Engineer: The target is the anaerobic ribonucleoside-triphosphate reductase-activating protein from Acholeplasmataceae.

Target sequence: MKIRIAGVIKESIVDGPGIRFVVFTQGCPFNCPGCHNTNTHDFLGGKLIDIKTIIEDIKRQKMLRGLTISGGEPLMQTEACLEIVKGVKPFLTDIIVYTGFTWEEICNQLPTNPQLTELLHQIDYLIEGRYLETERDLSLKYRGSRNQRIIDVAKTLEIGKIFIKDFD

Starting binder: MSREEEVRREAEYLAPILRRDVERAEARHGVRDAEELEEIIRRVFKVVVRNLPRRLPHPLLLAAAEEFIDRLIEERRRR

Structure prediction before any mutation:
């Protein structure tokens, strides 16, 4: 199975807590003003790579806390993201996915999207929502605008209401 | 080695390691000016101190951060 990516960062300290391997997926349907990853928007950009290569690269990194999947829009390649997550989850503390979709938009898709449903059960945190310049706030950790939320996915699914994660 | 030379050497060592992550944080927040850039760099540097093996005492790490801030701001002024 292959995934289209813009690239990876093997040891990031700004895309979640601890040292993280970051996968930047290629292709984004949202043309948000002020987007910080505009080079990832073109669905024909980046490169196709076998997910096994990414999984092996992650397993080789000895200092990782977790995996972050970001880029354009990871949920445009949900199946590939899910298989990467399943391949590395036992070796990592946590898994984070960024998405321009809101939690509410995702929930509306779950009844007809079993791969997305499974992905949510496999990840720890979802950083969701589109960047909005009018909501920018320099004090925010791992997100650029106040409308975006860091969701504890397991707690949210268990209780049926949104639980916000604070990484202090 | 002088304290000043130790600080300069540490700043030169840290700069390429941190530049990518600072640029990503800069873009994420839509940084507009040198004051905002300085704040972002300081926040990224706090994360470095917390997560990477310590190479210098904290006062020298702070001095290295200030030198890195000055260099990055000067680079941005040439745009």
């Amino acid at each position: 199975m292959k995934i289209r990516i813009a690239g990876v960062i093997k040891e990031s300290i700004v895309d979640g807590p601890g040292i993280r391997f970051v996968v930047f997926t290629q292709g984004c349907p949202f043309n948000c003003p002020g987007c910080h990853n505009t080079n990832t928007h073109d669905f024909l950009g980046g490169k196709l790579i076998d997910i096994k290569t990414i999984i092996e690269d992650i397993k080789r990194q000895k200092m990782l806390r977790g995996l972050t999947i970001s880029g354009g829009e990871p949920l445009m390649q949900t199946e590939a993201c899910l298989e990467i997550v399943k391949g590395v989850k036992p070796f990592l503390t946590d898994i984070i996915v960024y998405t321009g979709f809101t939690w509410e938009e995702i929930c509306n898709q779950l009844p007809t999207n079993p791969q997305l449903t499974e992905l949510l059960h496999q990840i720890d945190y979802l950083i969701e929502g589109r960047y909005l310049e009018t909501e920018r706030d320099l004090s925010l950790k791992y997100r650029g605008s106040r409308n975006q939320r860091i969701i504890d996915v397991a707690k949210t699914l268990e209780i049926g209401k949104i639980f916000i994660k604070d990484f202090d | 080695m002088s304290r000043e030379e130790e600080v300069r050497r540490e700043a030169e060592y840290l700069a390429p390691i941190l530049r990518r992550d600072v640029e990503r944080a800069e873009a994420r927040h839509g940084v507009r000016d040198a004051e905002e850039l300085e704040e972002i760099i300081r926040r990224v540097f706090k994360v470095v101190v917390r997560n990477l093996p310590r190479r210098l005492p904290h006062p020298l790490l702070l001095a290295a951060a200030e030198e890195f801030i000055d260099r990055l701001i000067e680079e941005r002024r040439r745009r």

Analyst: All structures and binding outcomes here are computed rather than measured.

Engineer: The first mutant of the binder is p.Asn51Glu + p.Arg55Phe + p.Arg71Glu, with two substitutions in helix 2 and one in helix 3. What happens?

Analyst: The old residues have no assignable contacts, because the starting binder cannot be placed reliably. Computed binding goes up, making this the best design so far. Glu51 rests against target Gly18, while Phe55 and Glu71 make no consistent contact. The binder's more negative charge may matter, but no single substitution can take the credit.

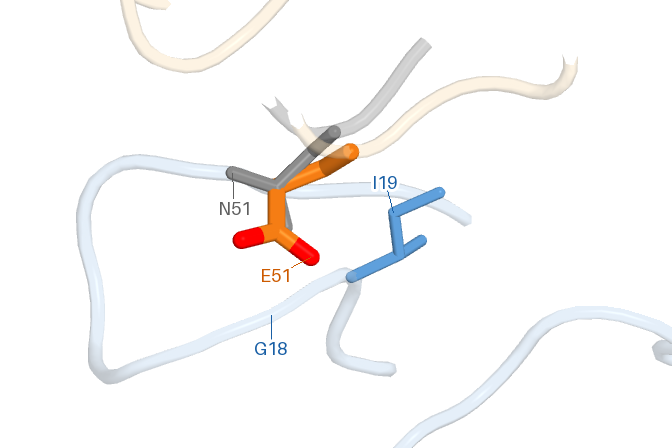
Position 51 in p.Asn51Glu, with the old side chain gray, the new one orange, and target Gly18 and Ile19 blue. In every panel, a dashed line is a polar contact in that particular model; only those that persist from model to model count as bonds in the text.

Engineer: In helix 1, Arg20 touches target Ile9 and hydrogen-bonds to the Glu11 backbone. Arg24 lies against target Ile9 and Phe24 and forms a salt bridge with Asp15. What about p.Arg20Ile + p.Arg24Gln?

Analyst: Predicted affinity falls, so both arginines stay. The new residues keep the nonpolar contacts but lose the hydrogen bond and salt bridge. Binder Arg28 picks up target Tyr98, apparently too little to compensate.

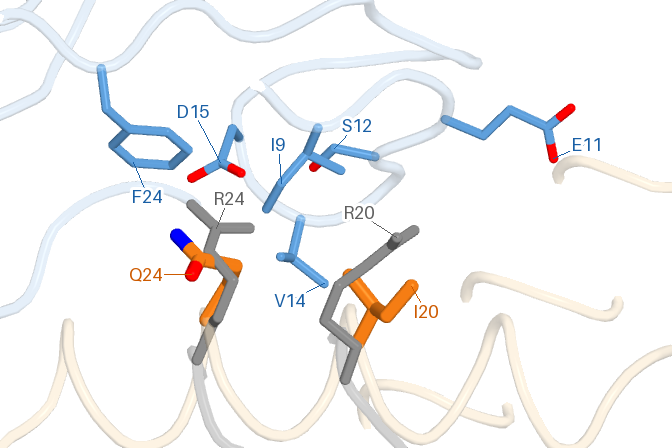
The substitutions p.Arg20Ile + p.Arg24Gln near target Ile9, Glu11, Asp15 and Phe24.

Engineer: Also in helix 1, what does p.Asp21Arg + p.Arg28Asn do?

Analyst: Asp21 touches target Ile13 and Val14 and hydrogen-bonds to the Ile13 backbone. Arg28 pairs with target Asp15, bonds to the Val14 backbone and lies against Tyr142 and Arg143. The predicted loss is large, and the mutant has no reliable placement. Both charges change, which probably disrupts the polar attachments to this target loop.

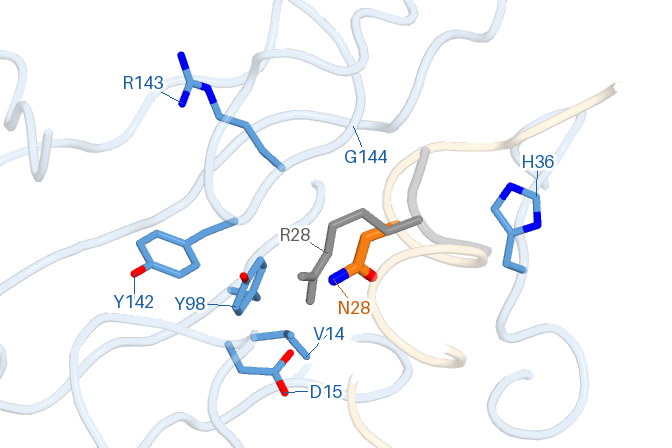
The substitution p.Arg28Asn overlaid on the earlier design's pose, near target Val14, Asp15, Tyr142 and Arg143.

Engineer: In helix 2, Glu36 forms a salt bridge with target Arg136 and touches Leu138, while Val47 meets target Ile13. How does p.Glu36Arg + p.Val47Ile fare?

Analyst: Computed binding goes down sharply, and no dependable complex emerges. Arg36 would put a positive charge beside target Arg136, a plausible cause, though the larger Ile47 may contribute.

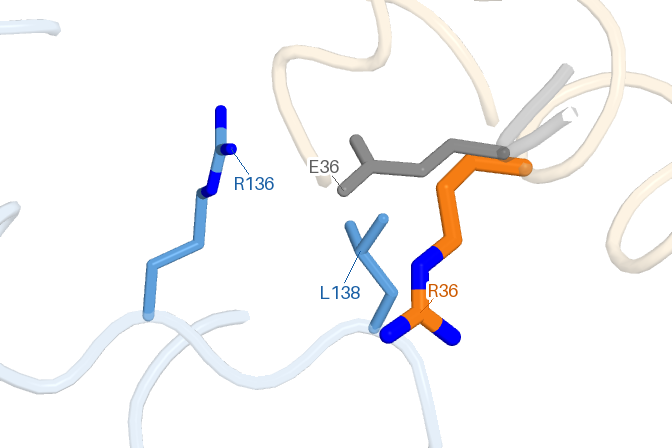
The substitution p.Glu36Arg with target Arg136 and Leu138.

Engineer: Take p.Arg28Ile + p.Arg43Glu. Arg28 holds target Val14 and Asp15, and Arg43 in helix 2 hydrogen-bonds to the backbone of target Leu138.

Analyst: That pair is expected to hurt badly, leaving the binder's position uncertain. Neither new side chain can donate arginine's hydrogen bonds, so two attachments may fail together.

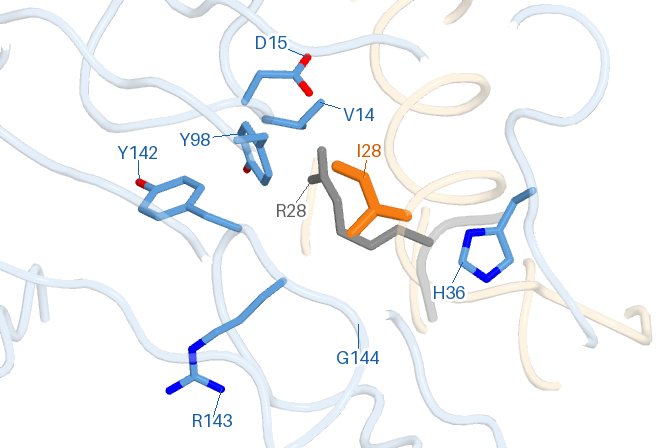
The substitution p.Arg28Ile among target Val14, Asp15, Tyr142 and Arg143.

Engineer: And p.His29Trp + p.Glu39Met + p.Val47Ile?

Analyst: His29 in helix 1 hydrogen-bonds through its backbone to target Arg136, bonds to the backbones of target Asp137 and Leu140, and nestles against Leu138 and Leu140. In helix 2, Glu39 grazes target Leu138 and Val47 touches target Ile13. Predicted affinity falls steeply, with no trustworthy placement. Tryptophan may be too bulky for the histidine's niche, but three simultaneous changes obscure the cause.

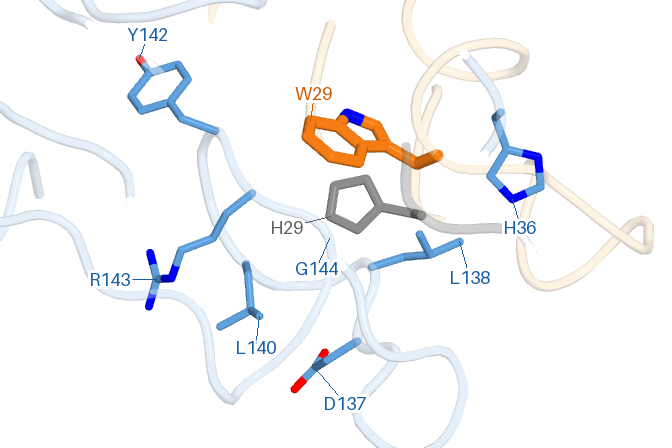
The substitution p.His29Trp beside target Asp137, Leu138 and Leu140.

Engineer: What about p.Arg20Lys + p.Arg24His + p.Leu52Ile? The arginines contact target Ile9, Glu11, Asp15 and Phe24, and Leu52 in helix 2 touches target Ile19.

Analyst: This mutant is predicted to bind far more weakly, and its contacts cannot be assigned. Lysine lacks arginine's branched hydrogen-bonding tip, and histidine is shorter and mostly neutral, so both may be poor stand-ins. The effect of Ile52 cannot be separated here.

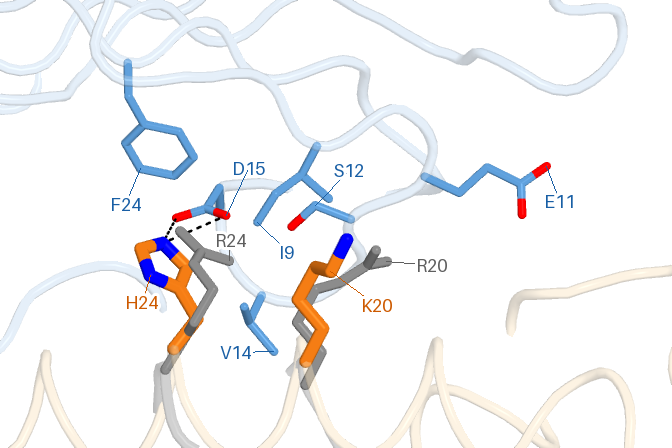
The substitutions p.Arg20Lys + p.Arg24His near target Ile9, Glu11, Asp15 and Phe24.

Engineer: In helix 2, Val48 touches target Ile13 and Pro53 has no regular partner. What comes of p.Val48Phe + p.Pro53Gly?

Analyst: A predicted gain, and both substitutions are carried forward. Phe48 still meets target Ile13, and Gly53 makes no lasting contact. Binder Ile40 and Phe55 gain target Leu138 and Met63 respectively, while binder Ala27 and Val44 lose contacts. A larger hydrophobic side chain, the removal of a helix-straining proline, or both may reseat helix 2.

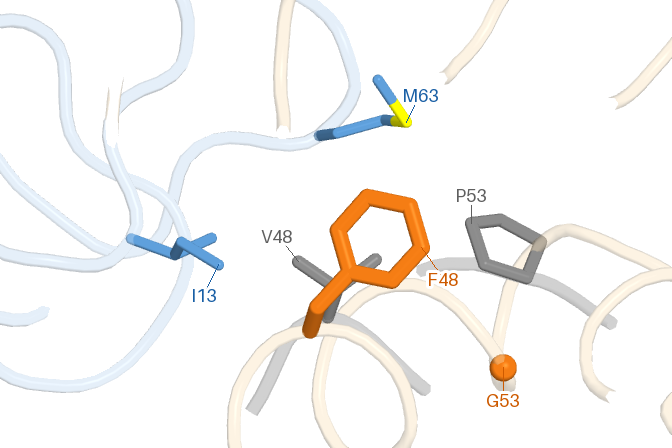
The substitutions p.Val48Phe + p.Pro53Gly with target Ile13 and Met63.

Engineer: From that design comes p.Asp21Pro + p.Phe55Tyr. Asp21 bonds to the backbone of target Ile13, and Phe55 now lies against target Ile19 and Met63.

Analyst: Computed binding goes down a long way, with no credible docked arrangement. Proline cannot make aspartate's hydrogen bond and may distort helix 1, while tyrosine's hydroxyl may be unwelcome on a nonpolar patch.

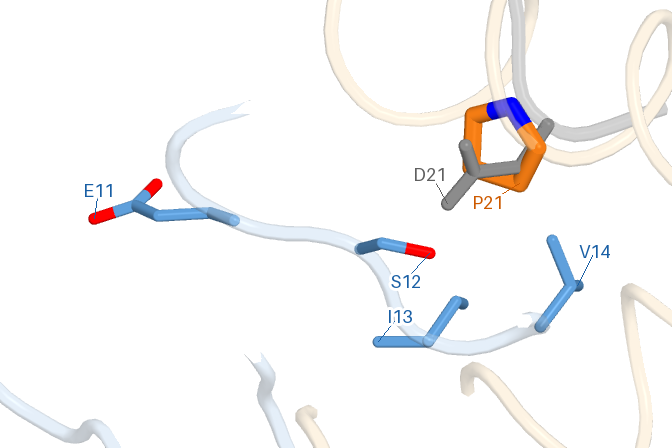
The substitution p.Asp21Pro beside target Glu11, Ser12, Ile13 and Val14.

Engineer: Arg20 now has a salt bridge to target Glu11 alongside its earlier contacts, and Phe48 covers target Ile13. What does p.Arg20Tyr + p.Phe48Asn do?

Analyst: It is expected to hurt greatly, and the binder finds no clear position. Tyrosine cannot supply the positive charge, and asparagine is a small, polar partner for isoleucine. Either could explain the result.

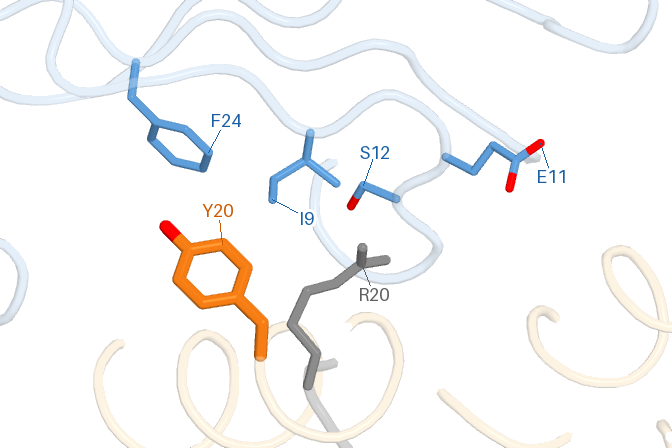
The substitution p.Arg20Tyr near target Ile9, Glu11, Ser12 and Phe24.

Engineer: Along helix 2, consider p.Glu36Pro + p.Glu51Ser + p.Phe55Val. Glu36 contacts target Arg136 and Leu138, Glu51 target Gly18, and Phe55 target Ile19 and Met63.

Analyst: The result is a large predicted loss, without a dependable structure for the complex. Proline removes the charge that pairs with target Arg136, and the two smaller side chains probably cover less of the target.

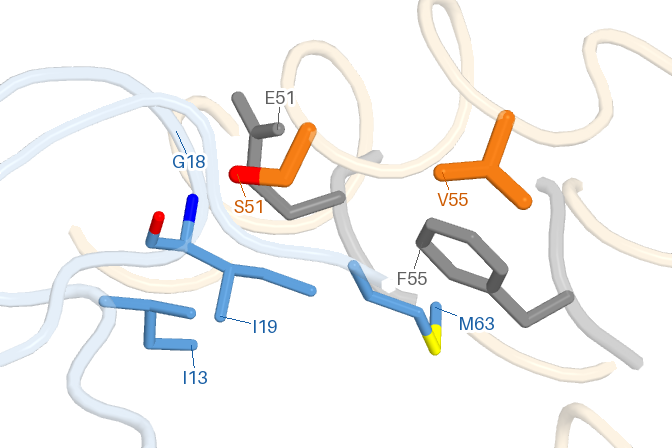
The substitutions p.Glu51Ser + p.Phe55Val with target Ile13, Gly18, Ile19 and Met63.

Engineer: How about p.Arg24Thr + p.Glu39Ile? Arg24 spans target Ile9, Phe24 and Asp15, whereas Glu39 only brushes target Leu138.

Analyst: Predicted affinity falls, so the best design so far stands. Thr24 reaches only target Val14, Ile39 has no stable contact, and binder Arg20 loses its bonds to target Glu11. Binder Arg28 gains hydrogen bonds, but threonine seems too short to replace Arg24 and lacks its charge.

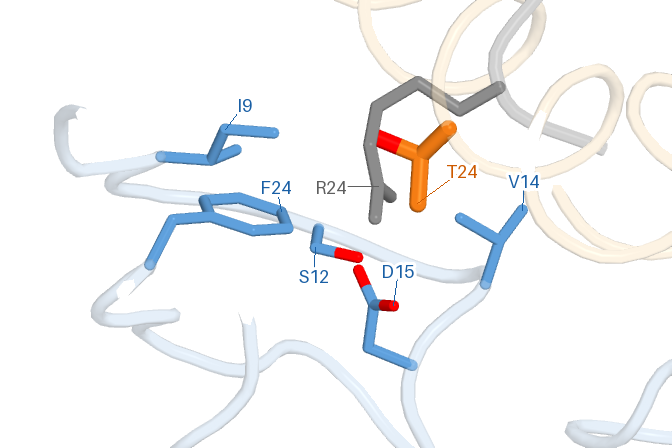
The substitution p.Arg24Thr near target Ile9, Val14, Asp15 and Phe24.

Engineer: With p.Arg20Trp + p.Arg28Tyr, aromatic rings replace the arginines paired with target Glu11 and Asp15. What is predicted?

Analyst: Computed binding goes down markedly. Trp20 lies against target Ile9 and Phe24. Tyr28 touches target Val14 and hydrogen-bonds to Asp15 and Tyr98. Both salt bridges are gone, which suggests that ring packing and neutral hydrogen bonds cannot replace charge pairing here.

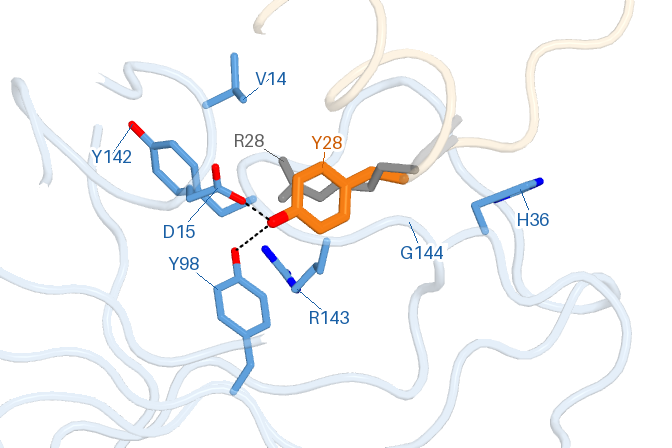
The substitution p.Arg28Tyr among target Val14, Asp15, His36 and Tyr98.

Engineer: Leu52 touches target Ile19, and Leu56, in the loop after helix 2, has no consistent contact. What about p.Leu52Ile + p.Leu56Tyr?

Analyst: This mutant is predicted to bind more tightly and becomes the best design so far. Ile52 reaches both target Ile13 and Ile19, while Tyr56 skims target Met63. Isoleucine's branching may fit this patch better, though either substitution could be responsible. The result also hints that the arginine changes account for the earlier loss in the mutant containing Ile52.

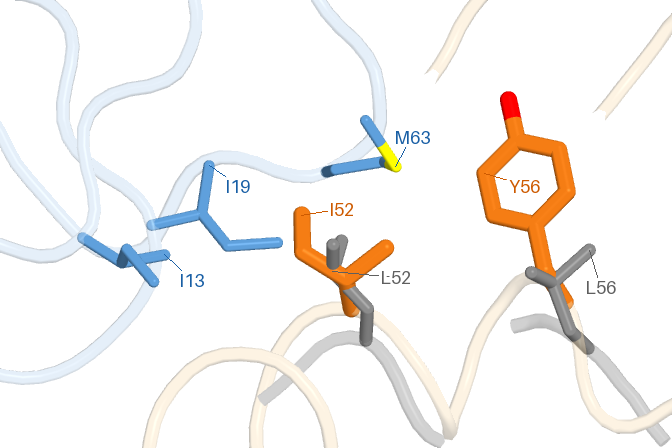
The substitutions p.Leu52Ile + p.Leu56Tyr with target Ile13, Ile19 and Met63.

Engineer: Next is p.Arg24Leu + p.Ile40Met. Arg24 touches target Ile9, Val14 and Phe24 and pairs with Asp15. Ile40 in helix 2 rests on target Leu138.

Analyst: Predicted affinity falls sharply. Leu24 keeps the nonpolar partners but loses the salt bridge, and Met40 hardly reaches target Leu138. Binder Arg20 also loses its hydrogen bond to the target Glu11 backbone. Packing alone again appears insufficient at position 24, though Met40 may share the blame.

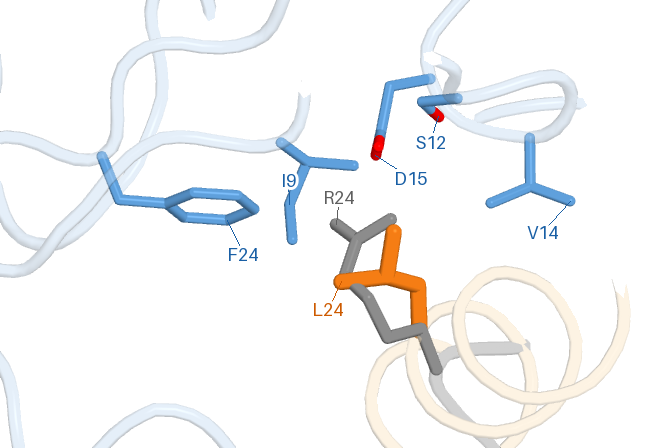
The substitution p.Arg24Leu near target Ile9, Val14, Asp15 and Phe24.

Engineer: Arg28 still holds target Val14, Asp15, Tyr142 and Arg143, and Glu51 touches target Gly18. How does p.Arg28Gln + p.Glu51Val do?

Analyst: It brings a large predicted loss. Gln28 stays against target Tyr142 and Arg143 and bonds to the Tyr142 backbone, but releases Val14 and Asp15. Val51 touches target Ile13, Gly18 and Ile19, while binder Ile52 loses target Ile13. As with the other replacements of Arg28, the missing salt bridge is a likely factor.

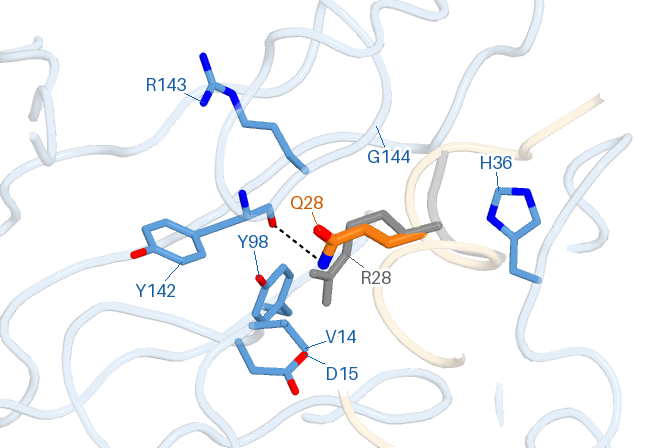
The substitution p.Arg28Gln among target Val14, Asp15, Tyr142 and Arg143.

Engineer: And p.His29Arg + p.Glu51Gln? His29 contacts target Arg136, Asp137, Leu138 and Leu140, and Glu51 sits on target Gly18.

Analyst: The mutant is predicted to bind much more weakly and cannot be placed with confidence. Arginine, like tryptophan, may not fit where the compact histidine does, and it adds positive charge near target Arg136. Neutralizing Glu51 could also matter.

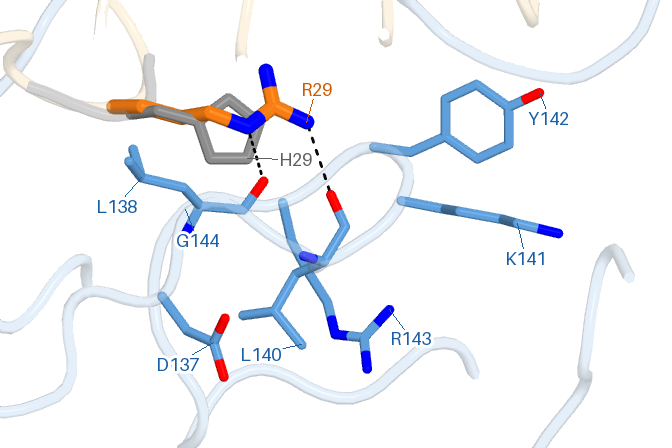
The substitution p.His29Arg beside target Asp137, Leu138, Leu140 and Tyr142.

Engineer: Leu37 in helix 2 has no persistent contact with the target. What does p.Leu37Ala do?

Analyst: Predicted affinity rises, and the substitution is kept. Ala37 has no persistent contact either, so the contacts do not explain the gain.

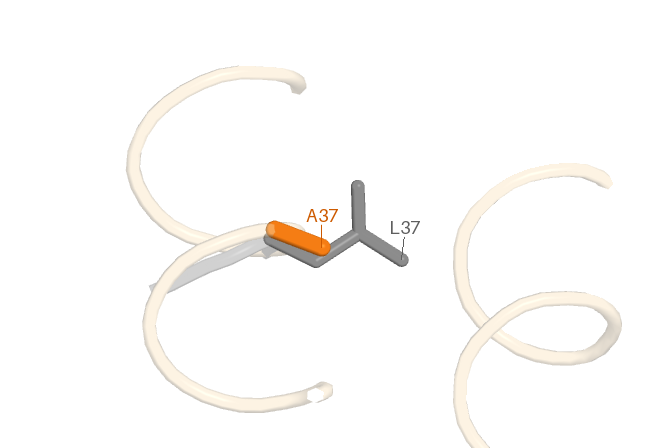
The substitution p.Leu37Ala, with no target residue close enough to draw.

Engineer: Which design is best overall?

Analyst: The one carrying p.Leu37Ala + p.Val48Phe + p.Asn51Glu + p.Leu52Ile + p.Pro53Gly + p.Arg55Phe + p.Leu56Tyr + p.Arg71Glu. It is predicted to bind far more tightly than the starting binder, with a confidently modelled interface.

Its sequence is: MSREEEVRREAEYLAPILRRDVERAEARHGVRDAEEAEEIIRRVFKVFVREIGRFYPHPLLLAAAEEFIDELIEERRRR

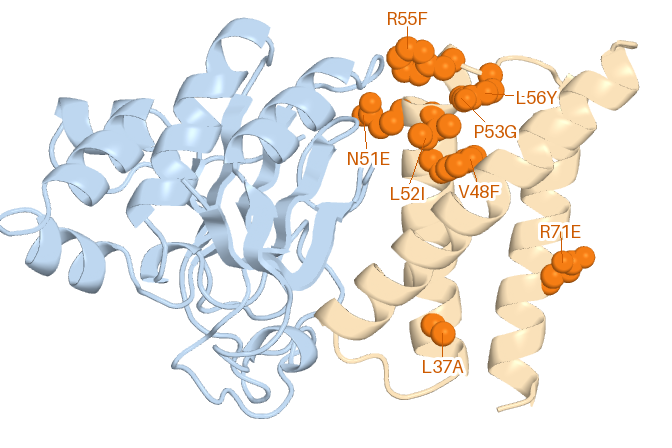
The whole final complex, with the target pale blue, the binder pale orange and side chains that differ from the start as orange spheres.

Engineer: What does this target want from a binder?

Analyst: On helix 1, the predictions favor long, positive side chains that also pack: Arg20 for target Glu11, and Arg24 and Arg28 for target Asp15. They also favor compact hydrogen-bonding residues against the target backbone, with Asp21 at target Ile13 and His29 at the loop from target Arg136 to Leu140. Binder Glu36, Ile40 and Arg43 meet that same loop with a negative charge, a hydrophobic contact and a hydrogen bond.

Farther along helix 2, the favored design sets hydrophobic Val47, Phe48, Ile52 and Phe55 against the patch formed by target Ile13, Ile19 and Met63, with Glu51 on target Gly18. Away from the interface, alanine is preferred to leucine at binder position 37.

The predictions argue against replacing the arginines at 20, 24 and 28, enlarging His29, putting arginine or proline at 21 or 36, and making 48 or 55 smaller or more polar. Those warnings all come from combined substitutions, so each position's share remains an inference.